# Nanobody variants against RecX

The target is the regulatory protein RecX from Piscirickettsiaceae.

Target sequence: MESEQDKRQELAQQLESRAVYLLSMREHGRKELTNKLIQKIAGVEDYPGLVDFVLDKCVENNWLSDERYIETYVRQAMEKGQGPYKIRQTLRQRTHRDDLIDAYLAMDDSDWADLAKDALLKKYGEPVHSLERKEQARRMRFLQSRGFSQSQIWKAFN

Starting nanobody sequence: DVQLVESGGGLVQAGGSLRLSCAASGFTFSDAYMYWGRQAPGKGREWVSGINPDGGITAYASSVKGRFTISRDNAKNTLYLQMNNLKPEDTALYYCAKSEDAGGDYNAYWGQGTQVTVSS

Co-folded model of the target and the binder:
């Protein structure tokens, strides 16, 4: 019983040390950080709620914030030419806050289409007068792989 | 352009102290996650210490914990590493780095480094 309390305290200290290291290096989503801690530190599954206890302290200290993480990730992903489907796919692995993901991706299709046009320009250069059907299809597949919706892709070519 | 310029290295005897500085420009320093790394001869790069933007989180490699102290002065755009009780195994090129990205993959910008040599 005293040995079990000592083991719990040792694991809590290991979790805290690892969390502080990761948070000193960048923003994290809570889901992402939970998974990293569980993967790195053996035995935590024997102590339900211990990871959450440690991470709640990080939130109270303003070291961990899903909203800061989502805002930063979306902005940087958009700068890299990623569309909303790919951004959402990644963020669902890193945070449980689907409400915030949806809020930060809630832009008009025309704004997303402008980003898709920028991605095309960067990849293929200035547009030519007309594209052959096969080339247009290839470029549309490129935008689909970047996570743009069908509506956004059509607007990028119109 | 991001620029990081380290200074304060030199030759010191074991048990001595040095304070490294890193002057930063070309980005908003007070928003940046910063760290010190080092590279000993014949070895790969080793992370030494990290600090979040407001200085509220500091972390250290086990080999330097209790001997080294990271700090920052956001008004002067400067990162510091106070190194006490230096050992010959601390001999390395020390560089500061800016963490780039919240997206899970780090891109780091770093300076050219400052040499620290600890004689026995």
């Amino acid at each position: 019983m005293e040995s079990e309390q000592d083991k719990r305290q040792e694991l809590a200290q290991q979790l805290e040390s690892r969390a502080v290291y990761l948070l000193s290096m960048r923003e994290h989503g809570r889901k992402e950080l939970t998974n990293k801690l569980i993967q790195k530190i053996a035995g935590v599954e024997d102590y339900p709620g211990l990871v959450d206890f440690v991470l709640d302290k990080c939130v109270e200290n303003n070291w961990l914030s899903d909203e800061r993480y989502i805002e930063t990730y979306v902005r940087q992903a958009m700068e890299k030419g990623q569309g909303p489907y790919k951004i959402r796919q990644t963020l669902r692995q890193r945070t449980h806050r689907d409400d915030l993901i949806d809020a930060y991706l809630a832009m008009d299709d025309s704004d997303w289409a402008d980003l898709a046009k920028d991605a095309l320009l960067k990849k293929y250069g200035e547009p030519v007068h007309s594209l052959e059907r096969k080339e247009q299809a290839r470029r549309m597949r490129f935008l689909q792989s970047r996570g743009f919706s069908q509506s956004q892709i059509w607007k990028a070519f119109n | 352009d991001v620029q990081l310029v380290e200074s304060g290295g030199g030759l010191v005897q074991a048990g001595g102290s040095l304070r490294l500085s890193c002057a930063a420009s070309g980005f908003t320093f007070s928003d940046a996650y910063m760290y010190w790394g080092r590279q000993a001869p014949g070895k790969g790069r080793e992370w030494v210490s990290g600090i979040n933007p407001d200085g509220g989180i500091t972390a250290y490699a086990s080999s330097v914990k209790g001997r080294f102290t990271i700090s920052r002065d956001n008004a002067k755009n400067t990162l510091y590493l106070q190194m006490n009780n230096l050992k010959p195994e601390d001999t390395a090129l020390y560089y500061c780095a800016k963490s780039e990205d919240a997206g899970g993959d780090y891109n780091a910008y770093w300076g050219q480094g400052t040499q620290v040599t600890v004689s026995s």

All structures here are predicted, and every change in binding is computed from them rather than measured.

## CDR2 and its neighbouring loops

What happens when the binder takes I57Y in CDR2 and Y106H in CDR3? The pair is expected to hurt badly compared with the starting design, which is the reference until a variant beats it. Binder I57 nestles against target V20, L23, S24 and W63, while binder Y106 rests on target M25 and R26. Tyrosine may be too bulky for the isoleucine's place, but the variant has no reliable predicted pose to confirm this.

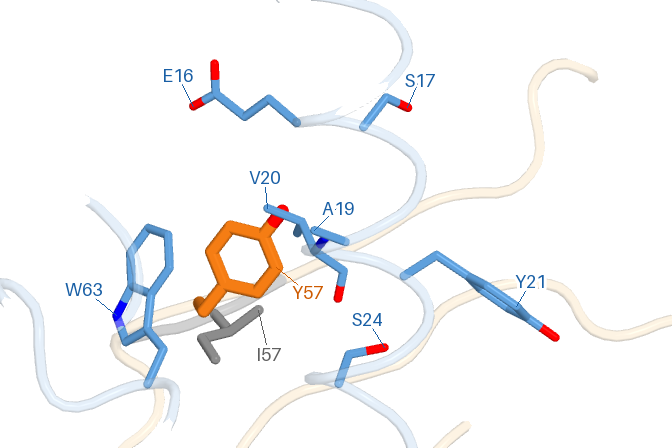
I57Y near target V20, S24 and W63, with the old side chain gray, the new one orange and target residues blue. Dashes in these pictures mark polar contacts in a single prediction; the discussion ignores those that don't recur across predictions.

How does the binder fare with Y33K in CDR1 and I51Q in CDR2? This step is expected to hurt. In the reference, binder Y33 lies along target S24 through E27 and hydrogen bonds to E27, whereas binder I51 only grazes S24. Lysine could in principle pair with the glutamate, but it lacks the ring's broad surface. The variant's placement is too uncertain to say whether that pairing forms.

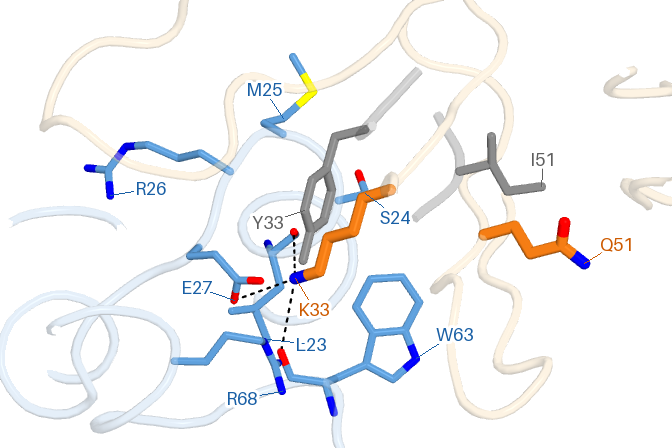
Y33K and I51Q beside target S24, M25, R26 and E27.

What about Y33P, together with G103S in CDR3? These mutations are also expected to hurt. Proline removes the tyrosine's ring and hydroxyl, and serine replaces a glycine whose backbone hydrogen bonds to target R94. Either could alter a loop's shape, and no dependable complex emerges to separate their effects.

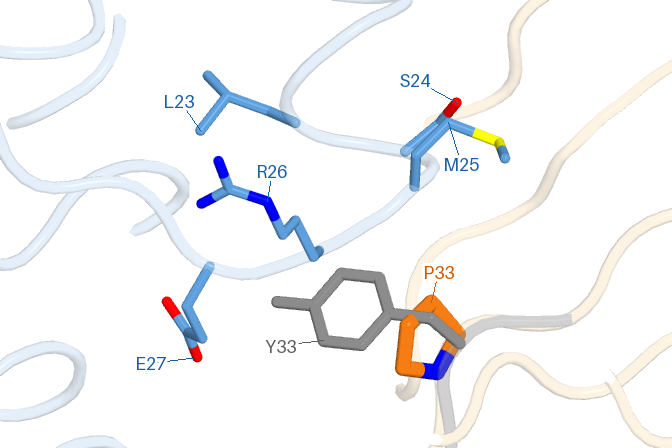
Y33P with target residues L23 through E27.

Suppose the binder carries Y33E and I57M instead? The combination is expected to hurt a great deal. Glutamate would bring a negative charge close to target E27, and methionine would put a flexible chain where branched isoleucine meets target V20 and W63. Repulsion and looser packing are both plausible, though the new contacts cannot be established.

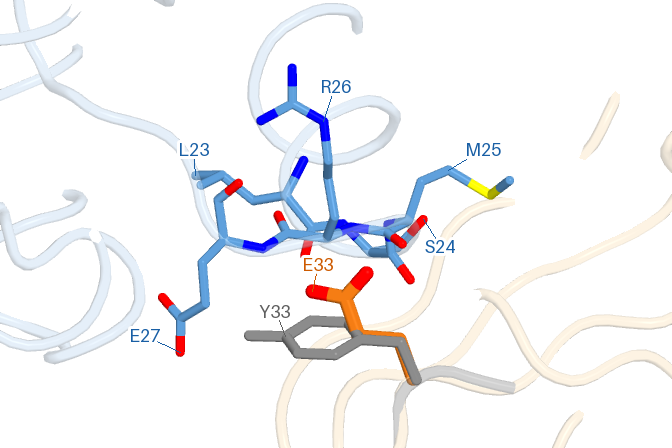
Y33E next to target S24, M25, R26 and E27.

What comes of G50Y in CDR2 with S99G in CDR3? Together they are expected to hurt severely, and the binder's position becomes unclear. Binder G50 only brushes target S24, and binder S99 only brushes target M25, so little direct contact is at stake. A glycine can matter for the room it leaves, however, and tyrosine may overfill that room.

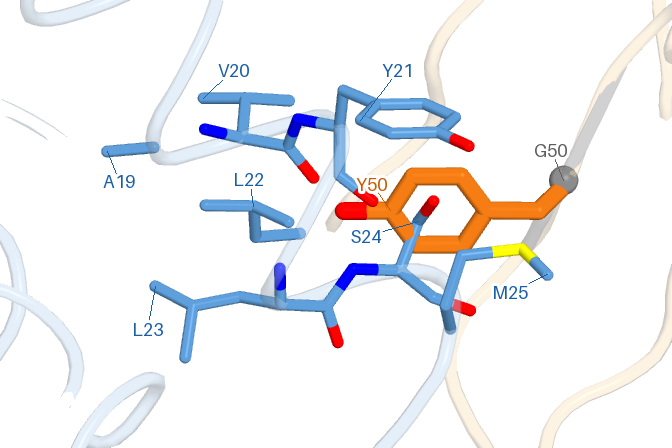
G50Y near target Y21, S24 and M25.

Does the answer change if G50Y comes with A59S, also in CDR2? No, this too is expected to hurt severely, again without a trustworthy pose. Binder A59 sits against target V20 and Y21, a nonpolar setting that may suit serine less. Since G50Y is common to both steps, it is the natural suspect, although it is never tried alone.

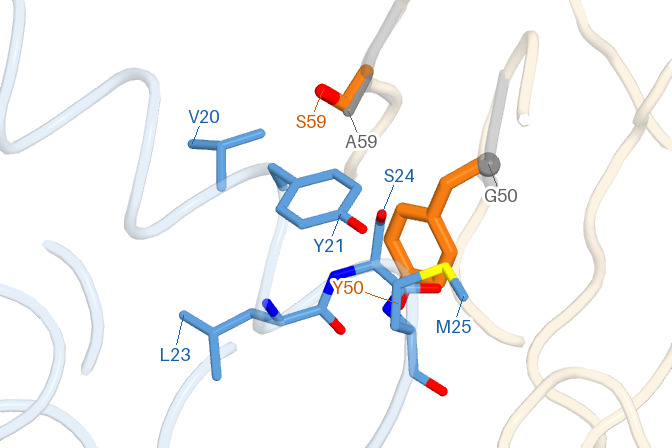
A59S and G50Y beside target V20, Y21, S24 and M25.

## CDR1 and CDR3 around target R26

What does the single CDR3 mutation G104D do? It is expected to hurt. Binder G104 lies just within reach of target R26, E32 and R94. Two arginines might seem to invite an aspartate, but E32 could repel it, and the loop may need glycine's flexibility. With the variant's pose unresolved, the contacts do not settle the cause.

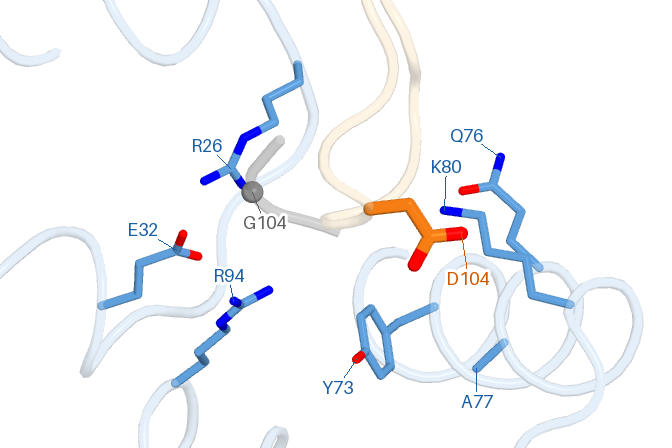
G104D among target R26, E32 and R94.

How about Y33F combined with G50E? This step is expected to hurt greatly. Phenylalanine keeps the ring but lacks the hydroxyl available for bonding to target E27, while glutamate adds bulk and charge near target S24. The variant cannot be placed with confidence, and the loss cannot be pinned on the hydroxyl when position 50 changes too.

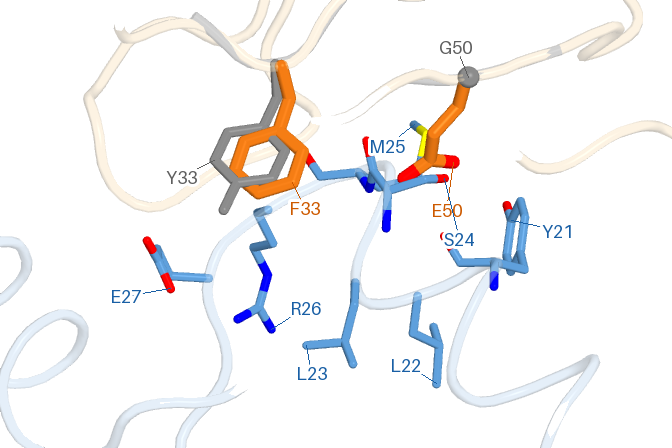
Y33F and G50E with target residues Y21 through E27.

And what is the effect of Y33P alone? It is expected to hurt badly, so the starting design remains the reference. Although no firm pose is available, losing the tyrosine's contacts with target S24 through E27, or kinking CDR1, would explain the result. The milder loss when G103S accompanies it suggests that the serine offsets some of the damage.

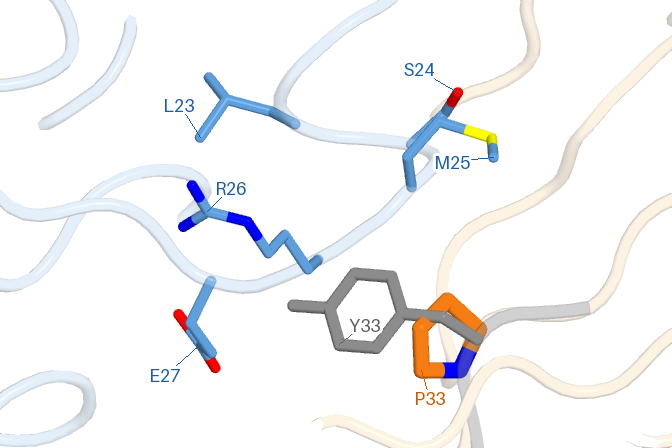
Y33P beside target S24, M25, R26 and E27.

What if CDR3 takes both S99R and G103L? The pair is expected to help greatly, and this variant becomes the reference. Binder R99 now leans on target M25, which serine hardly reaches. In place of a glycine with a backbone hydrogen bond to target R94, binder L103 fits against target Y73, Q76, A77 and K80. Covering this helical surface with a hydrophobic side chain probably contributes, though neither mutation is isolated. The gain comes even as binder Y106 loses its packing against target M25 and R26.

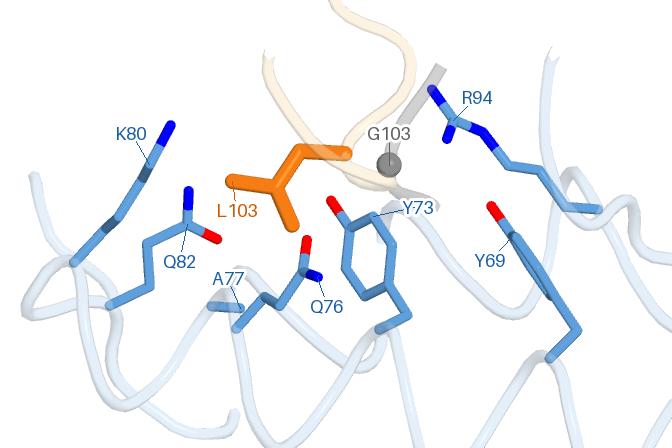
G103L near target Y73, Q76, A77, K80 and R94.

## Along target V20 to M25

Building on that reference, what do Y35M in CDR1 and G50Q bring? They are expected to hurt substantially. Binder Q50 hydrogen bonds to target S24 and the backbone of Y21, and presses against S24 and M25. Meanwhile binder M35 fails to keep the tyrosine's contact with target M25, and binder A59 loses target V20. The glutamine may make its bonds at the cost of nearby packing, so new hydrogen bonds need not mean a better design.

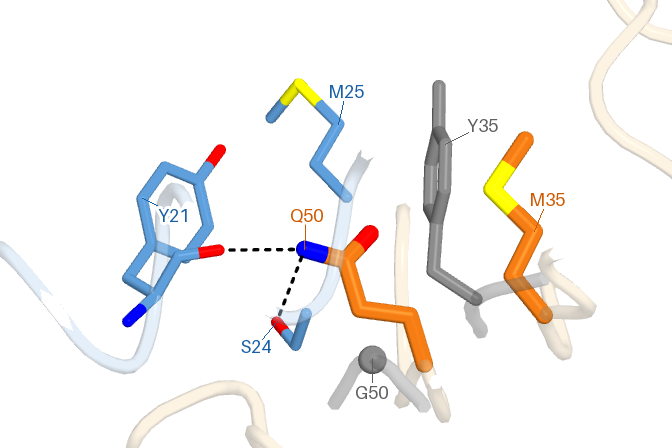
G50Q and Y35M beside target Y21, S24 and M25.

Where do Y33L and R99T lead? These mutations are expected to hurt heavily. In the reference, binder Y33 covers target S24 through E27 and bonds to both the side chain and backbone of E27, while binder R99 touches M25. Leucine's side chain cannot make those bonds, and threonine has a shorter reach. Both could loosen the hold on this stretch, but the new arrangement is uncertain.

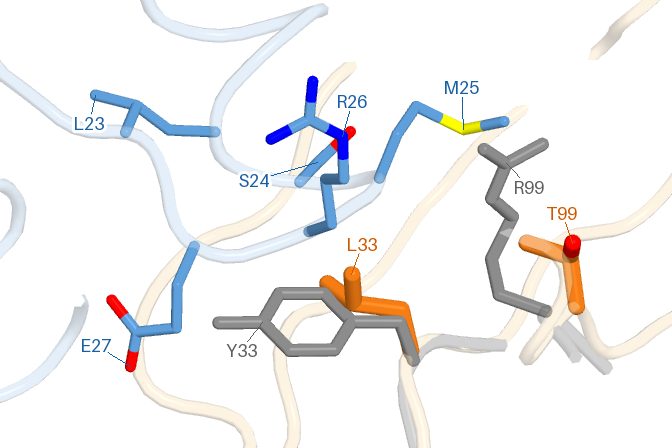
Y33L and R99T with target residues L23 through E27.

What follows from placing T58E and A59K side by side in CDR2? The step is expected to hurt a great deal, and the reference stands. Binder T58 only skims target V20, but the methyl group of binder A59 tucks against V20 and Y21. A long, charged lysine seems a poor match there, although there is no reliable pose and the glutamate may share the blame.

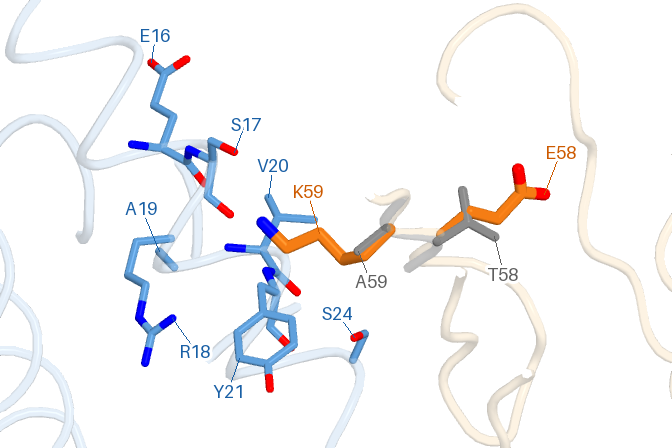
A59K and T58E near target S17, V20 and Y21.

## CDR3, its neighbours and the target helix bearing Q76

How does the design respond to Y35L with A102D in CDR3? The pair is expected to help, and both mutations join the reference. Locally this is puzzling: binder L35 gives up the tyrosine's contact with target M25, and binder D102 trades alanine's packing against target T72 for a faint touch on K80. Binder Y33 also loses its packing and side-chain bond with target E27, keeping the bond to its backbone.

The gains lie elsewhere. Binder D101 meets target Q76, the backbone of binder G104 bonds to target R26, and binder Y106 returns to target M25. CDR3 may settle into a better fit, but neither mutation can claim that alone.

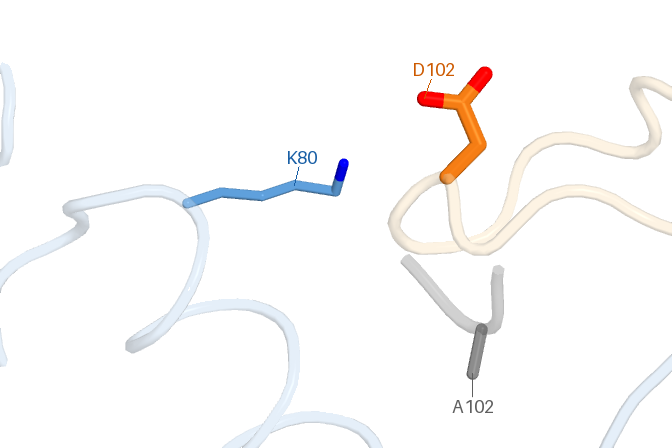
A102D beside target K80.

What should we make of G50R with L103V? This combination is expected to hurt sharply, and it yields no convincing pose. Valine is shorter than the leucine that reaches target Y73, Q76, A77 and K80, and arginine is far larger than the glycine beside target S24. Tyrosine, glutamate, glutamine and arginine at position 50 all accompany large losses, which suggests limited space, though each comes with another mutation.

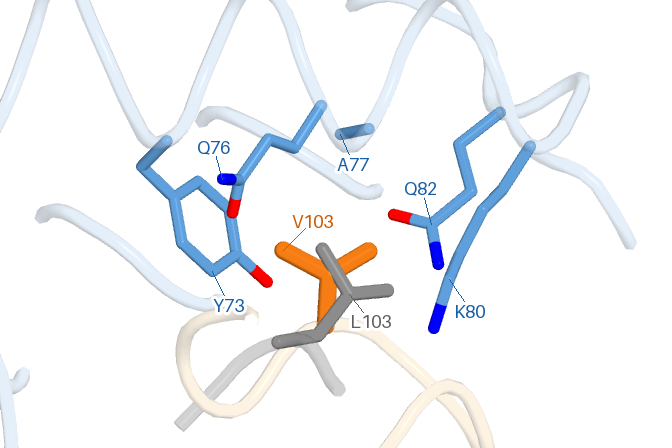
L103V near target Y73, Q76, A77 and K80.

What happens with Y33H and the reversion D102A? The two are expected to hurt. Binder H33 still lies along target S24 through E27, but it bonds to the backbone of L23 instead of E27. Binder A102 makes a backbone bond to target Q76, replacing the aspartate's slight contact with K80. Further away, binder Y106 loses its contacts with target R26 and H28. A shift in how the loops sit may be responsible.

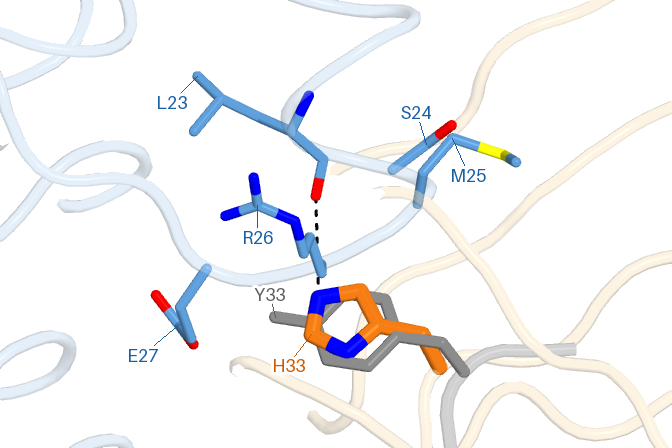
Y33H beside target L23, S24, M25, R26 and E27.

How do the hydrophobic swaps I51L and L103F compare with the reference? They are expected to hurt, so neither is kept. Binder position 51 scarcely reaches target S24 either way. Binder F103 retains target Y73 and Q76 but loses A77 and K80, while binder R99 leaves target M25 and binder G104 loses its bond to target R26. The rigid ring may fit the helix less well than leucine and displace the loop.

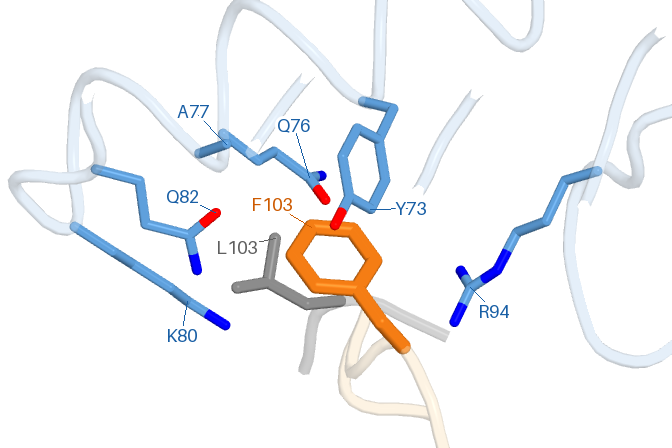
L103F with target Y73, Q76, A77 and K80.

## CDR3 beside target H28

What does Y106G do on its own? It is expected to help, and the variant becomes the reference. Binder Y106 lies against target M25, R26 and H28 and hydrogen bonds to H28 and K36, whereas glycine makes no lasting contact. Yet binder Y33 regains its packing against target E27, binder L35 reaches target M25, and binder E100 forms a salt bridge with target K80, although binder D101 stops packing against Q76. Removing the ring, or freeing the backbone, may let the rest of the interface sit better.

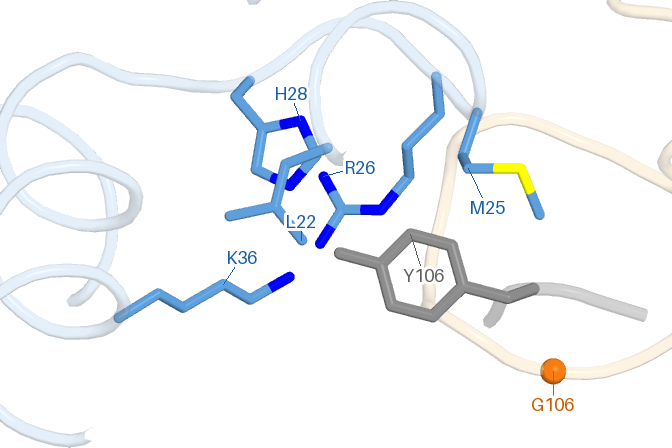
Y106G near target M25, R26, H28 and K36.

## The interface as a whole

The best design overall carries Y35L, S99R, A102D, G103L and Y106G, which together are expected to help greatly relative to the start.

Its sequence is: DVQLVESGGGLVQAGGSLRLSCAASGFTFSDAYMLWGRQAPGKGREWVSGINPDGGITAYASSVKGRFTISRDNAKNTLYLQMNNLKPEDTALYYCAKREDDLGDGNAYWGQGTQVTVSS

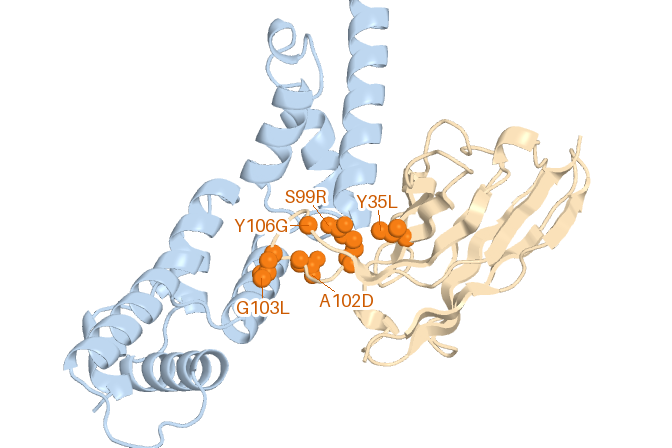
The final complex, with the target pale blue, the binder pale orange and side chains that differ from the start as orange spheres.

What does RecX want from a binder? The predictions favor close, largely nonpolar packing along target V20 to M25, supplied by binder L35, framework W47, I57, a small A59 and the long side chain of R99. They also favor tyrosine at binder position 33, spanning target S24 through E27 and bonding to the E27 backbone. Every variant that replaces it fares worse.

In CDR3, the favored design sets leucine 103 against target Y73, Q76, A77 and K80, with acidic residues around it. In the final model, binder E100 and D101 pair with target K80, binder D102 bonds to target Q76 and the E27 backbone, and binder D105 pairs with target R26 and K36 despite the nearby negative charge of E32. Glycine is preferred to aspartate at binder position 104 and, in this setting, to tyrosine at 106.

The predictions argue against bulk at binder position 50, charges at 58 and 59, and valine or phenylalanine at 103, though each of these warnings rests on paired mutations.